Nanobody design against phosphohistidine phosphatase

The target is phosphohistidine phosphatase from Actinomycetes.

Target sequence: MAIAQHRLVIVRHAKSAWPEGVPDLRRPLGERGLRDAPAIGRWLRERIGQVDMVLCSPALRTRQTWELAAAELDDPPAPRFDDRVYAAGAGELLGVIRELPEDTGTAVVVGHNPALQDFVELLTGKALEMKTSAIAVVAWPRGWVDAAARVAVLEEHATPRG

Starting nanobody, numbered sequentially along the chain: EVQLVESGGGVVQPGGSLRLSCAASGFTLSRHVMYWYRQAAGIERELIAAIDPEGDIGYVDSVKGRFTISRDNSENTMYLQMNSLRAEDTGLYYCAREGPLFRGGRIIGTSISWGQGTLVTVSS

Modelled complex:
């Protein structure tokens, strides 16, 4: 009998640019980010496989990161945009993932520091540096509604580069 | 009540240095995108430097290598170190905070909060 296990794949967006006159919400990826985002997708294909749900901040840089990463996947789900992933801190993100449908095996969250770095520490108890394009894979053997501080296991951490 | 108070402006010779401060209250500075803008007489404000909550920093080309943006989170204060000042750096310097606007839990845009400005005069 397989014990159902939920995986959350936490992705910090790839490197952004600072074009003149552009508000933060619309800052795009820079040259480095455009190279690194596909590398995120190749890593996900190789190490994660099936992705059941994607939660993405509405910021342009997070949307571009996922778009480029998803192009490397065989059948990625369409992202769901959640404004809380743009603006929330780690505690609020815990509430967001508790709302995931219980039949979701693997969910990807594409977001921003410091919230994502703090969130990994909240879930696992491990302080982990989340550079641009970094991925942390965390899992626990319970339902999404039961997600809580210090109950998750950090399974993998990577920073793919293109 | 978001407040931004700039200080450190003054009169300086070309080639000199000044350090501007932006003291923030009513919010946590490190959780927002913060900017320095400047405005010379008769022209629009121009962005010169930015720092975001992730610690990413941007500069316009005209100040790169001469100006350094930084922040001290324990003092809730942002700084602009200005070196190798030139006459064209003269102007009113503003700090600014960008934050999201929400309606019904959705982002509908962003808003900018401005300080009053501090005057920098570079004169021979």
């Amino acid at each position: 009998m397989a014990i159902a296990q939920h995986r959350l794949v936490i992705v910090r967006h790839a490197k952004s640019a600072w074009p003149e006159g552009v508000p933060d919400l619309r800052r795009p990826l820079g040259e480095r980010g455009l190279r690194d985002a596909p590398a995120i997708g190749r890593w996900l294909r190789e190490r994660i496989g099936q992705v059941d749900m994607v939660l993405c901040s509405p910021a342009l840089r997070t949307r571009q990161t996922w778009e480029l990463a998803a192009a490397e996947l065989d059948d990625p789900p369409a992202p769901r945009f959640d404004d809380r992933v743009y603006a929330a801190g780690a505690g609020e993100l815990l509430g967001v993932i508790r709302e995931l449908p219980e039949d979701t095996g693997t969910a990807v969250v594409v977001g921003h520091n410091p919230a994502l770095q703090d969130f990994v520490e909240l879930l696992t108890g491990k302080a982990l540096e989340m550079k641009t394009s970094a991925i942390a894979v965390v899992a626990w053997p319970r339902g999404w509604v039961d997600a809580a501080a210090r109950v998750a296991v950090l399974e993998e951490h990577a920073t793919p580069r293109g | 009540e978001v407040q931004l108070v700039e200080s450190g402006g003054g009169v300086v010779q070309p080639g000199g240095s000044l350090r501007l401060s932006c003291a923030a209250s009513g919010f946590t500075l490190s959780r927002h995108v913060m900017y320095w803008y400047r405005q010379a007489a008769g022209i629009e404000r121009e962005l010169i430097a930015a720092i975001d909550p992730e610690g990413d920093i941007g500069y316009v080309d005209s100040v790169k290598g001469r100006f350094t943006i930084s922040r001290d989170n324990s003092e809730n204060t942002m700084y602009l170190q200005m070196n190798s000042l030139r006459a064209e750096d003269t102007g009113l310097y503003y700090c600014a905070r960008e934050g999201p606007l929400f309606r019904g839990g959705r982002i509908i845009g962003t808003s900018i909060s401005w300080g009053q400005g501090t005057l920098v005069t570079v004169s021979s």

All structures and binding outcomes here are computational predictions, and none has been measured.

Candidate 1. For binding to the target, G58N, G99A and F102W together are predicted to be beneficial. In the binder's CDR2, Gly58 only grazes target Trp18, whereas Asn58 rests against it. In CDR3, Phe102 just reaches target Ala87, while the larger Trp102 covers target Asp83 and Ala87. Binder position 99 makes no lasting contact either way. Binder Glu54 trades a hydrogen bond to target His112 for one to the target's Asn113 backbone, and binder Asp56 loses its hydrogen bond to target Ser16. Added packing plausibly explains the gain, though no swap is tested alone. This candidate becomes the template, the design on which further swaps are made.

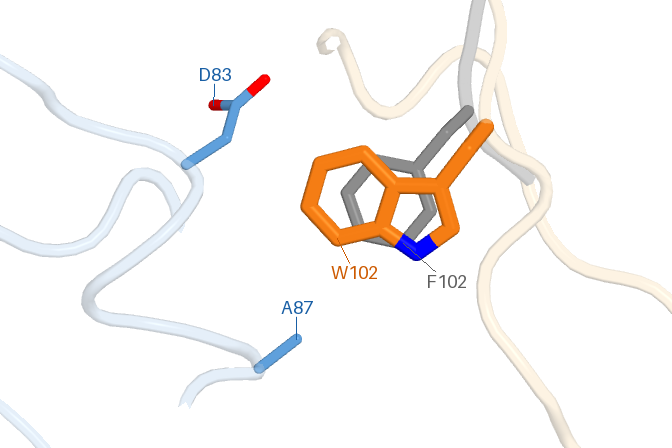
F102W beside target Asp83 and Ala87, with the old side chain in gray, the new one in orange and the target's residues in blue. In every panel, a dashed line is a polar contact in that particular model; some don't hold up in repeat predictions, and the text doesn't count them.

Candidate 2. The E98T, P100R and R106K mutant should, by prediction, bind much less avidly than the template. In the template, binder Glu98 lies against target Pro23 and Asp24 and hydrogen-bonds to the latter's backbone. Binder Pro100 sits on target Tyr86, and binder Arg106 brushes target Asp83. The mutant has no reliable placement on the target, so its contacts cannot identify the costly swap. The template stays.

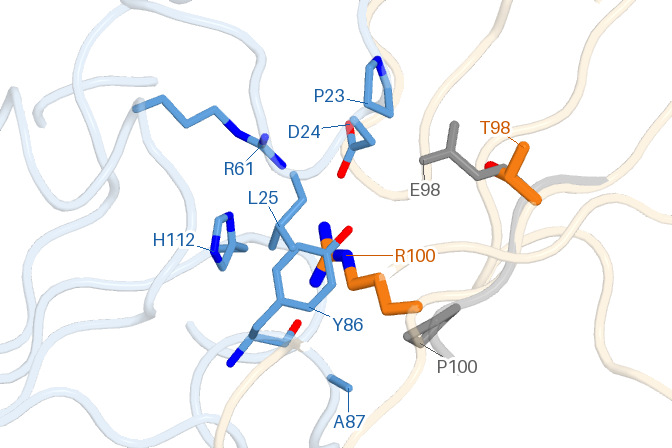
P100R and E98T, overlaid on the template's pose, near target Pro23, Asp24, Arg61 and Tyr86.

Candidate 3. Computationally, the binder carrying D52Q and T110V binds very unfavorably compared with the template. Binder Asp52 touches target Trp18 and forms a salt bridge with target Arg27, despite the like charge of target Asp24 nearby. Binder Thr110 only skims target Pro23. No dependable complex emerges for this candidate. Neutral glutamine cannot keep the salt bridge, which is a plausible cause, although T110V may contribute. Neither swap is kept.

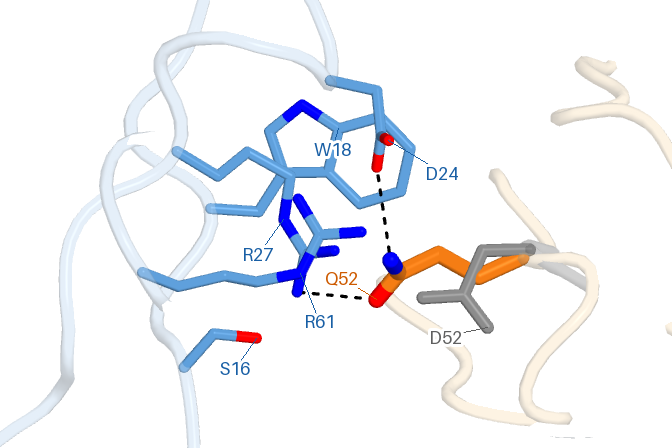
D52Q among target Trp18, Asp24 and Arg27.

Candidate 4. Relative to the template, E54Q with E98V makes the nanobody a far poorer predicted binder. Binder Glu54 forms a salt bridge with target Arg12 and hydrogen-bonds to the target's His13 and Asn113 backbone. Glutamine has nearly the same shape without the charge, so the result may reflect a need for an anion here. The second swap removes the side chain that meets target Pro23 and Asp24, and with the new binding mode uncertain, the effects cannot be separated. Both are dropped.

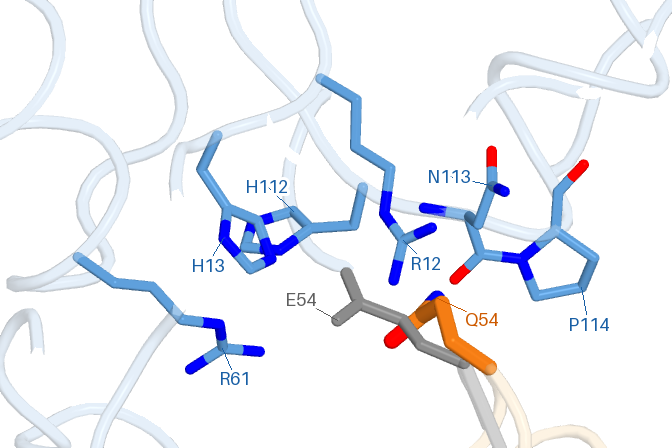
E54Q, overlaid on the template's pose, with target Arg12, His13, Arg61, His112 and Asn113.

Candidate 5. From what the model says, I51L with R106L likely diminishes binding sharply. Both original binder residues are marginal at the interface: Ile51 grazes target Trp18, and Arg106 grazes target Asp83. The candidate cannot be placed with confidence, and such light contacts do not explain so large a loss. The template is unchanged.

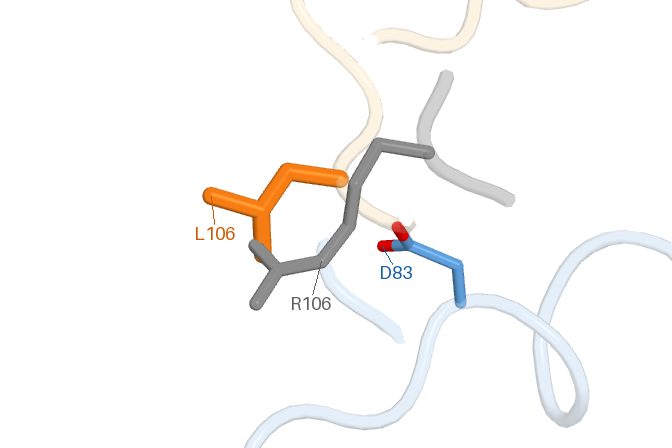
R106L next to target Asp83.

Candidate 6. For binding to the target, G105S with I107L is predicted to be harmful. Binder Gly105 brushes target Asp83, while Ser105 leans on target Arg84. Binder Leu107 keeps the isoleucine's backbone hydrogen bond to target Asp83 and its packing against target Asp83 and Tyr86. Elsewhere, binder Val60 meets target Glu20 and binder Pro100 meets target Ala87, but binder Glu98 lets go of target Pro23 and Asp24. This suggests that CDR3 settles differently, at a cost the new contacts do not repay. The swaps are discarded.

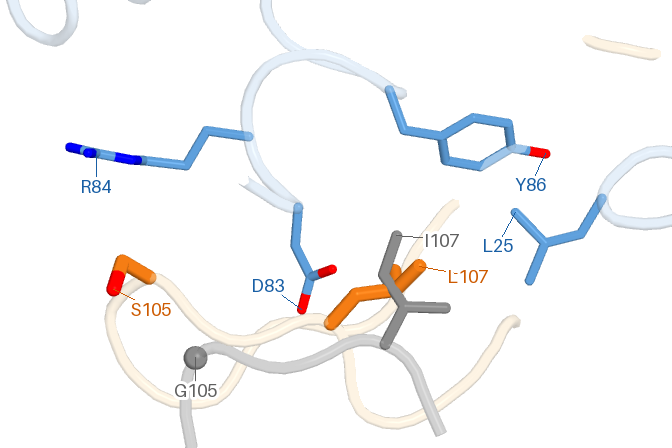
I107L and G105S with target Leu25, Asp83, Arg84 and Tyr86.

Candidate 7. The P53A and P100A mutant is expected to bind more avidly than the template. Binder Ala53 only skims target Asn113 and Pro114, as the proline does, and binder Ala100 has less contact with target Tyr86 than its predecessor. The gains lie elsewhere: binder Glu54 now presses against target His112, binder Asp56 against target Trp18, and binder Ile107 against target Leu25. Proline restricts the backbone, so removing it may let neighboring residues seat better. This candidate becomes the template.

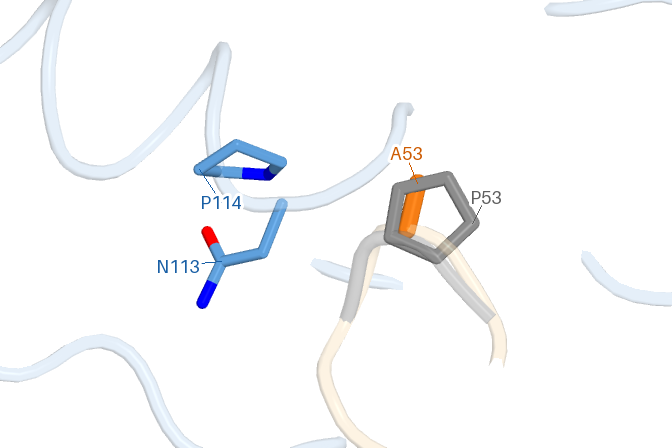
P53A beside target Asn113 and Pro114.

Candidate 8. Computationally, the binder carrying V33T and D52S binds unfavorably compared with the template. Both new side chains still meet target Trp18. However, binder Thr33 in CDR1 lacks the valine's contact with target Asp24, and binder Ser52 lacks the salt bridge to target Arg27. Binder Asp56 also loses its salt bridge to target Lys15 and its hydrogen bond to target Trp18, while binder Glu54 loses packing against target Arg12. Relief of the repulsion between binder Asp52 and target Asp24 apparently does not offset these losses. The template stays.

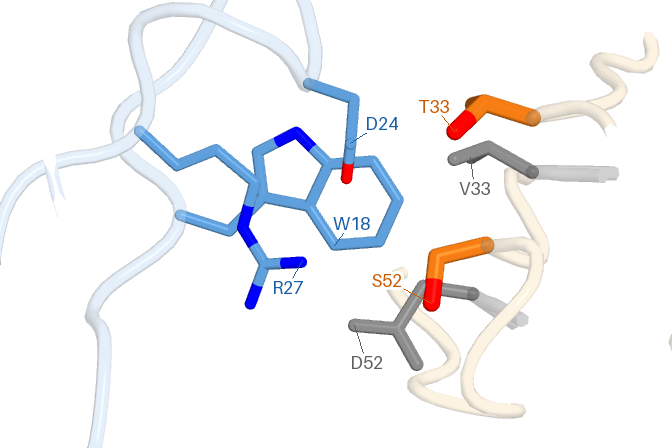
D52S and V33T with target Trp18, Asp24 and Arg27.

Candidate 9. Relative to the template, D52R with G105K makes the nanobody a much poorer binder in the model. Binder Arg52 hydrogen-bonds to target Ser16 but puts a positive charge beside target Arg27, the aspartate's salt-bridge partner. Binder Asp56 loses its bonds to target Arg27 and Trp18 and pairs with target Arg12, while binder Tyr35 hydrogen-bonds to target Arg27. Where the glycine brushes target Asp83, binder Lys105 bridges to target Glu99 but lies against positive target Arg84. Repulsion at either swapped position could account for the loss. Neither swap is kept.

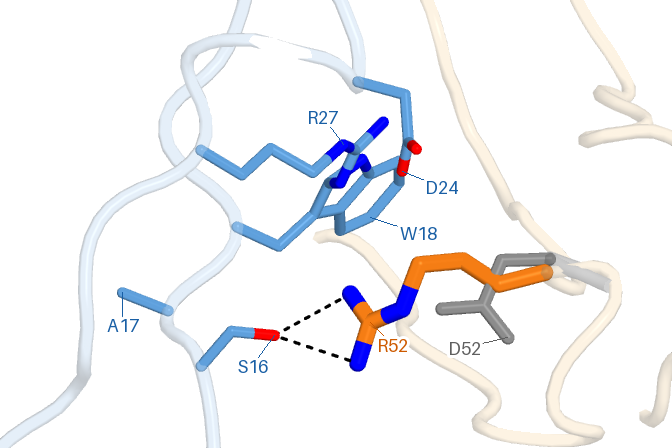
D52R near target Ser16, Trp18, Asp24 and Arg27.

Candidate 10. From what the model says, D56S with W102L likely diminishes binding greatly. Binder Asp56 bridges target Lys15 and Arg27, and it both touches and hydrogen-bonds to target Trp18. Binder Trp102 rests on target Asp83. The candidate yields no trustworthy pose. Serine cannot supply the charge and leucine offers less surface than tryptophan, so either could be responsible. The template is retained.

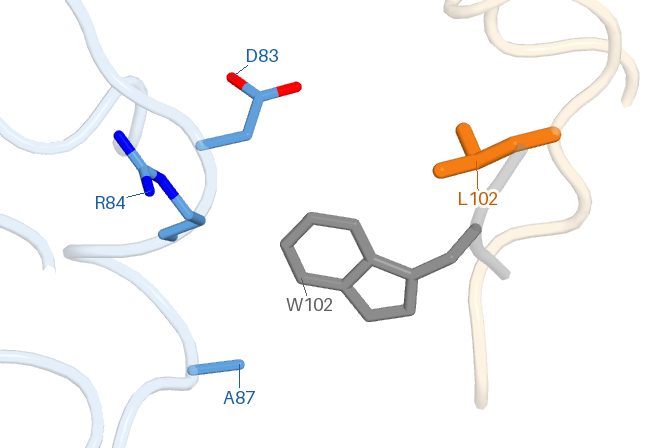
W102L, overlaid on the template's pose, with target Asp83, Arg84 and Ala87.

Candidate 11. For binding to the target, A100P, W102F and R103I together are predicted to be very harmful. Binder Pro100 regains close contact with target Tyr86, but binder Phe102 gives up the tryptophan's hold on target Asp83 and only grazes target Ala87. Binder position 103 has no stable contact before or after. Binder Asp56 also disengages from target Trp18, and binder Glu54 loses packing against target Arg12. Undoing parts of earlier gains may explain the drop, though an indirect effect of R103I remains possible. All are dropped.

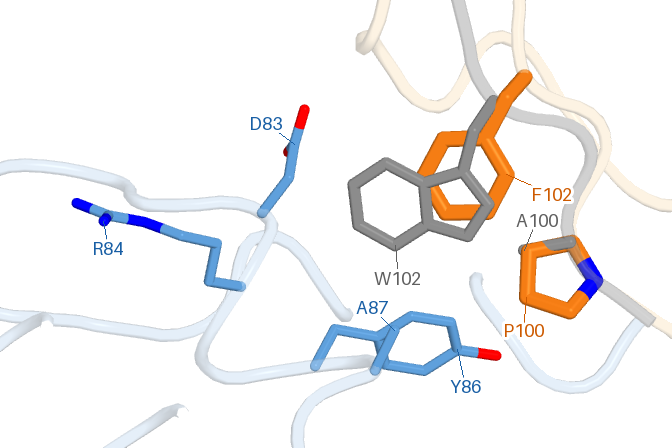
W102F and A100P beside target Asp83, Tyr86 and Ala87.

Candidate 12. The R31K and E98G mutant should, by prediction, bind more avidly than the template. Binder Arg31 brushes target Gly89, and binder Glu98 engages target Pro23 and Asp24, yet neither replacement makes a lasting contact. Instead, binder Thr110 settles onto target Pro23 and Leu25. Binder Glu54 regains its hydrogen bond to target His112 while losing packing against target Arg12. Glycine may give CDR3 room to move closer and remove an acid from the vicinity of target Asp24, but R31K could share the credit. This candidate becomes the template.

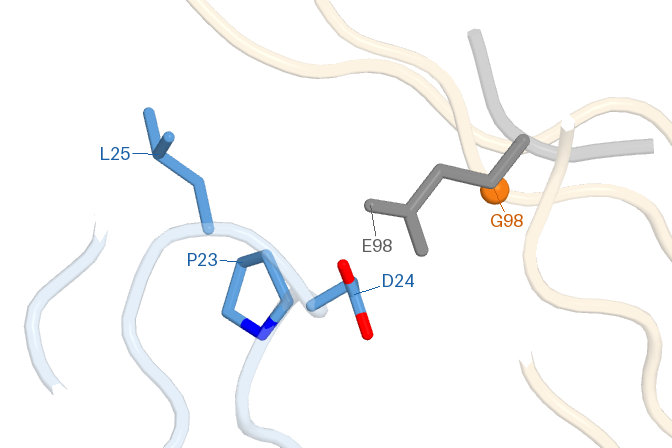
E98G with target Pro23, Asp24 and Leu25.

Candidate 13. Computationally, the binder carrying E54H and I57Y binds far less favorably than the template. In the template, binder Glu54 forms salt bridges with target Arg12 and Arg61 and hydrogen-bonds to the target's His13, His112 and Asn113 backbone. Binder Ile57 merely skims target Trp18. No reliable pose is found, but a mostly neutral histidine ring seems a poor substitute for a carboxylate in this basic pocket. The tyrosine's share is unknown, and neither swap is kept.

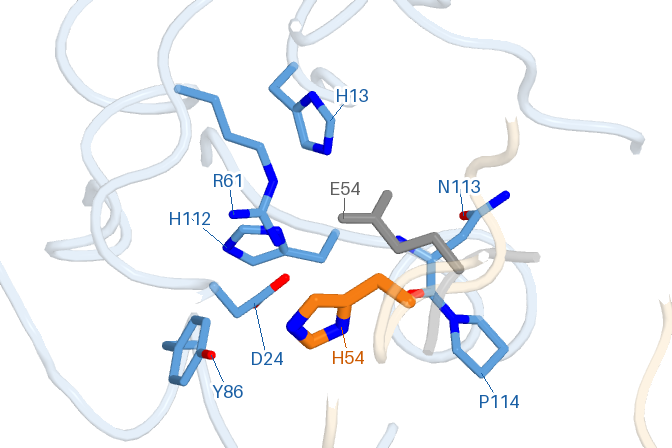
E54H among target His13, Arg61, His112 and Asn113.

Candidate 14. Relative to the template, D52Y with D56V makes the nanobody a far poorer predicted binder. Both aspartates that pair with target Arg27 and flank target Trp18 are gone, and the nanobody adopts a different pose. Binder Tyr52 lies against target Pro28, Leu60 and Gln64, hydrogen-bonding to the target's Gln64 and Leu29 backbone. Binder Val56 meets target Pro19. The shift suggests that the acids help set the binder's orientation. The template stays.

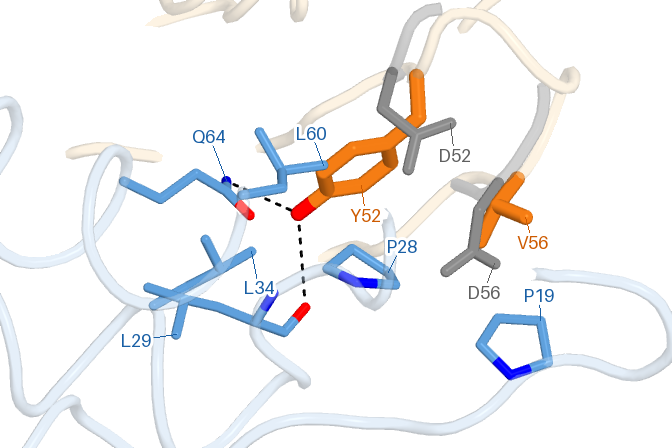
D52Y and D56V, with the template overlaid on the new pose, near target Pro19, Pro28, Leu29, Leu60 and Gln64.

Candidate 15. From what the model says, V33T with L101I likely diminishes binding severely. Binder Val33 sits against target Trp18 and Asp24, while binder Leu101 has no persistent target contact. The candidate's placement is uncertain. Threonine replaces a methyl group with a hydroxyl, which may suit the target's indole less well. That fits candidate 8 too, but the contacts do not explain the larger loss here. Both swaps are discarded.

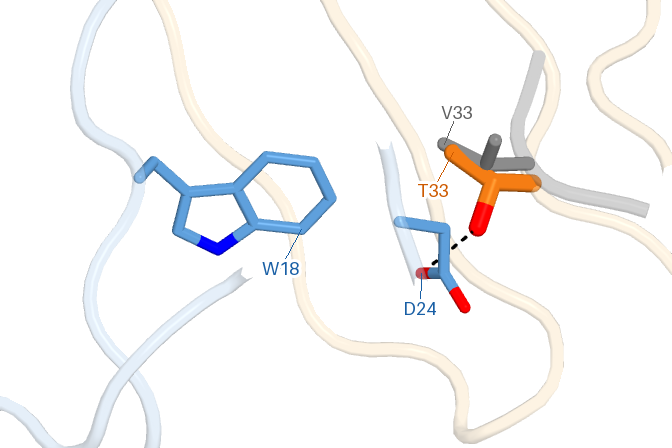
V33T beside target Trp18 and Asp24.

Candidate 16. For binding to the target, A50V, E54Y and G105I together are predicted to be strongly harmful. In the template, binder Ala50 rests on target Trp18, binder Glu54 fills the basic pocket, and binder Gly105 brushes target Asp83. No convincing complex emerges. Every swap adds bulk, so crowding is possible, and tyrosine removes the charge at binder position 54, as glutamine and histidine do. The template is unchanged.

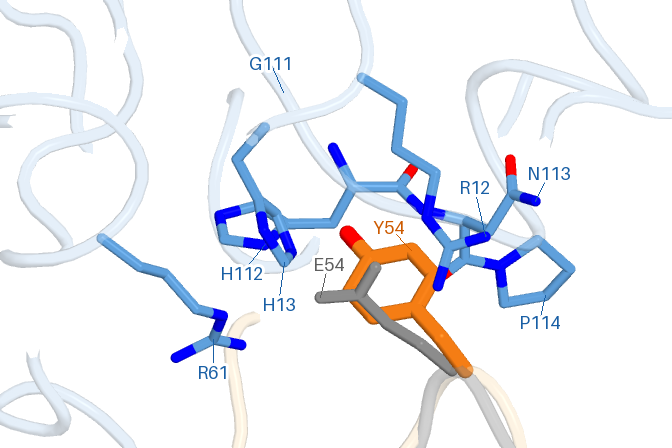
E54Y, overlaid on the template's pose, with target Arg12, His13, Arg61 and His112.

Candidate 17. The N58G and W102F mutant is expected to bind much less avidly than the template. Binder Gly58 only grazes target Trp18, where the asparagine lies snugly. Binder Phe102 still reaches target Asp83 and Ala87, as the tryptophan does, but binder Thr110 comes away from target Pro23 and Leu25. Together with candidate 1, this supports the pairing of Asn58 and Trp102 in the binder without showing which matters more. The template keeps both.

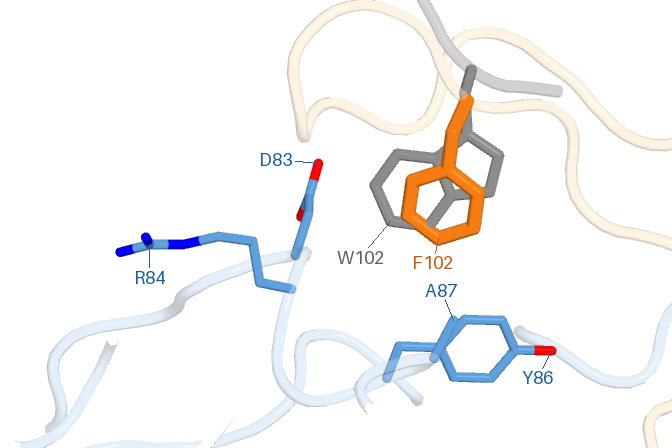
W102F near target Asp83, Arg84, Tyr86 and Ala87.

Candidate 18. Computationally, the binder carrying Y35H and G105Y binds very unfavorably compared with the template. Binder Tyr35 lightly touches target Val22 and Asp24, and binder Gly105 does the same with target Asp83. The candidate has no dependable pose, and these faint contacts leave the loss unexplained. CDR3 may need glycine's small size or flexibility at position 105, though no swap there is tested alone. The template stays.

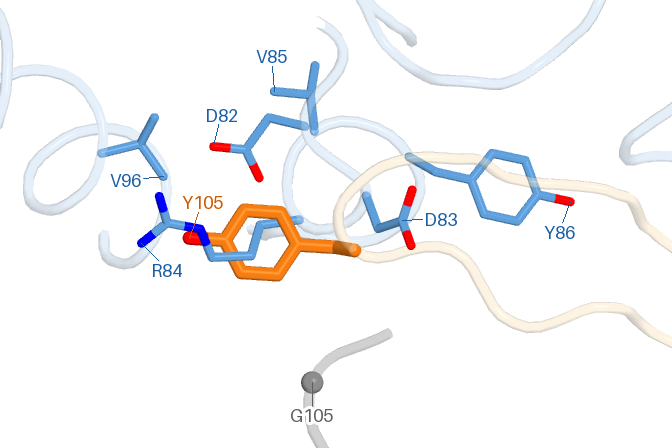
G105Y, overlaid on the template's pose, near target Asp82, Asp83, Arg84 and Tyr86.

The best design overall is candidate 12, which is predicted to bind far better than the starting nanobody. It carries R31K, P53A, G58N, E98G, G99A, P100A and F102W.

Final sequence: EVQLVESGGGVVQPGGSLRLSCAASGFTLSKHVMYWYRQAAGIERELIAAIDAEGDINYVDSVKGRFTISRDNSENTMYLQMNSLRAEDTGLYYCARGAALWRGGRIIGTSISWGQGTLVTVSS

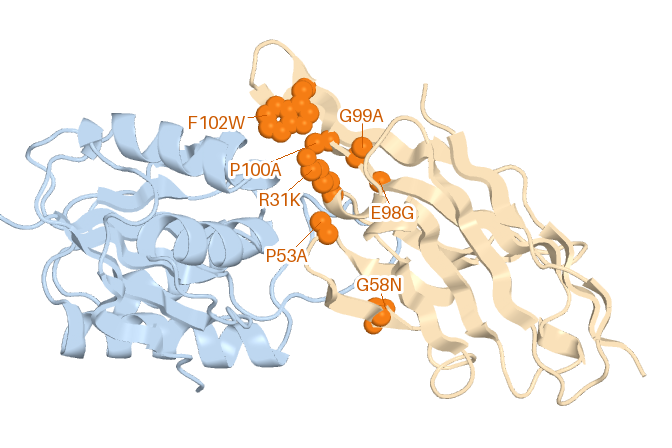
The final complex, with the target in pale blue, the binder in pale orange and the side chains that differ from the start as orange spheres.

Against this target, the predictions favor an acidic CDR2. Binder Glu54 reaches the pocket formed by target Arg12, His13, Arg61, His112 and Asn113. Binder Asp52 and Asp56 pair with target Arg27, and the latter also with target Lys15. Around target Trp18, they favor compact binder side chains: Val33, Ala50 and Asn58.

In CDR3, the predictions favor a large aromatic at binder position 102, with tryptophan against target Asp83 and Ala87. Binder Arg106 supplies a positive partner for target Asp83. Hydrophobic binder Ile107 lies against target Leu25, Asp83 and Tyr86, and binder Thr110 against target Pro23 and Leu25. Small residues at binder positions 53, 98 and 100 accompany the gains, perhaps by letting their neighbors fit.

The predictions argue against neutralizing or reversing the CDR2 acids, shrinking binder Trp102, making binder Val33 polar, or replacing binder Gly105 or Arg106. Because every candidate combines swaps, these preferences for single positions remain inferences.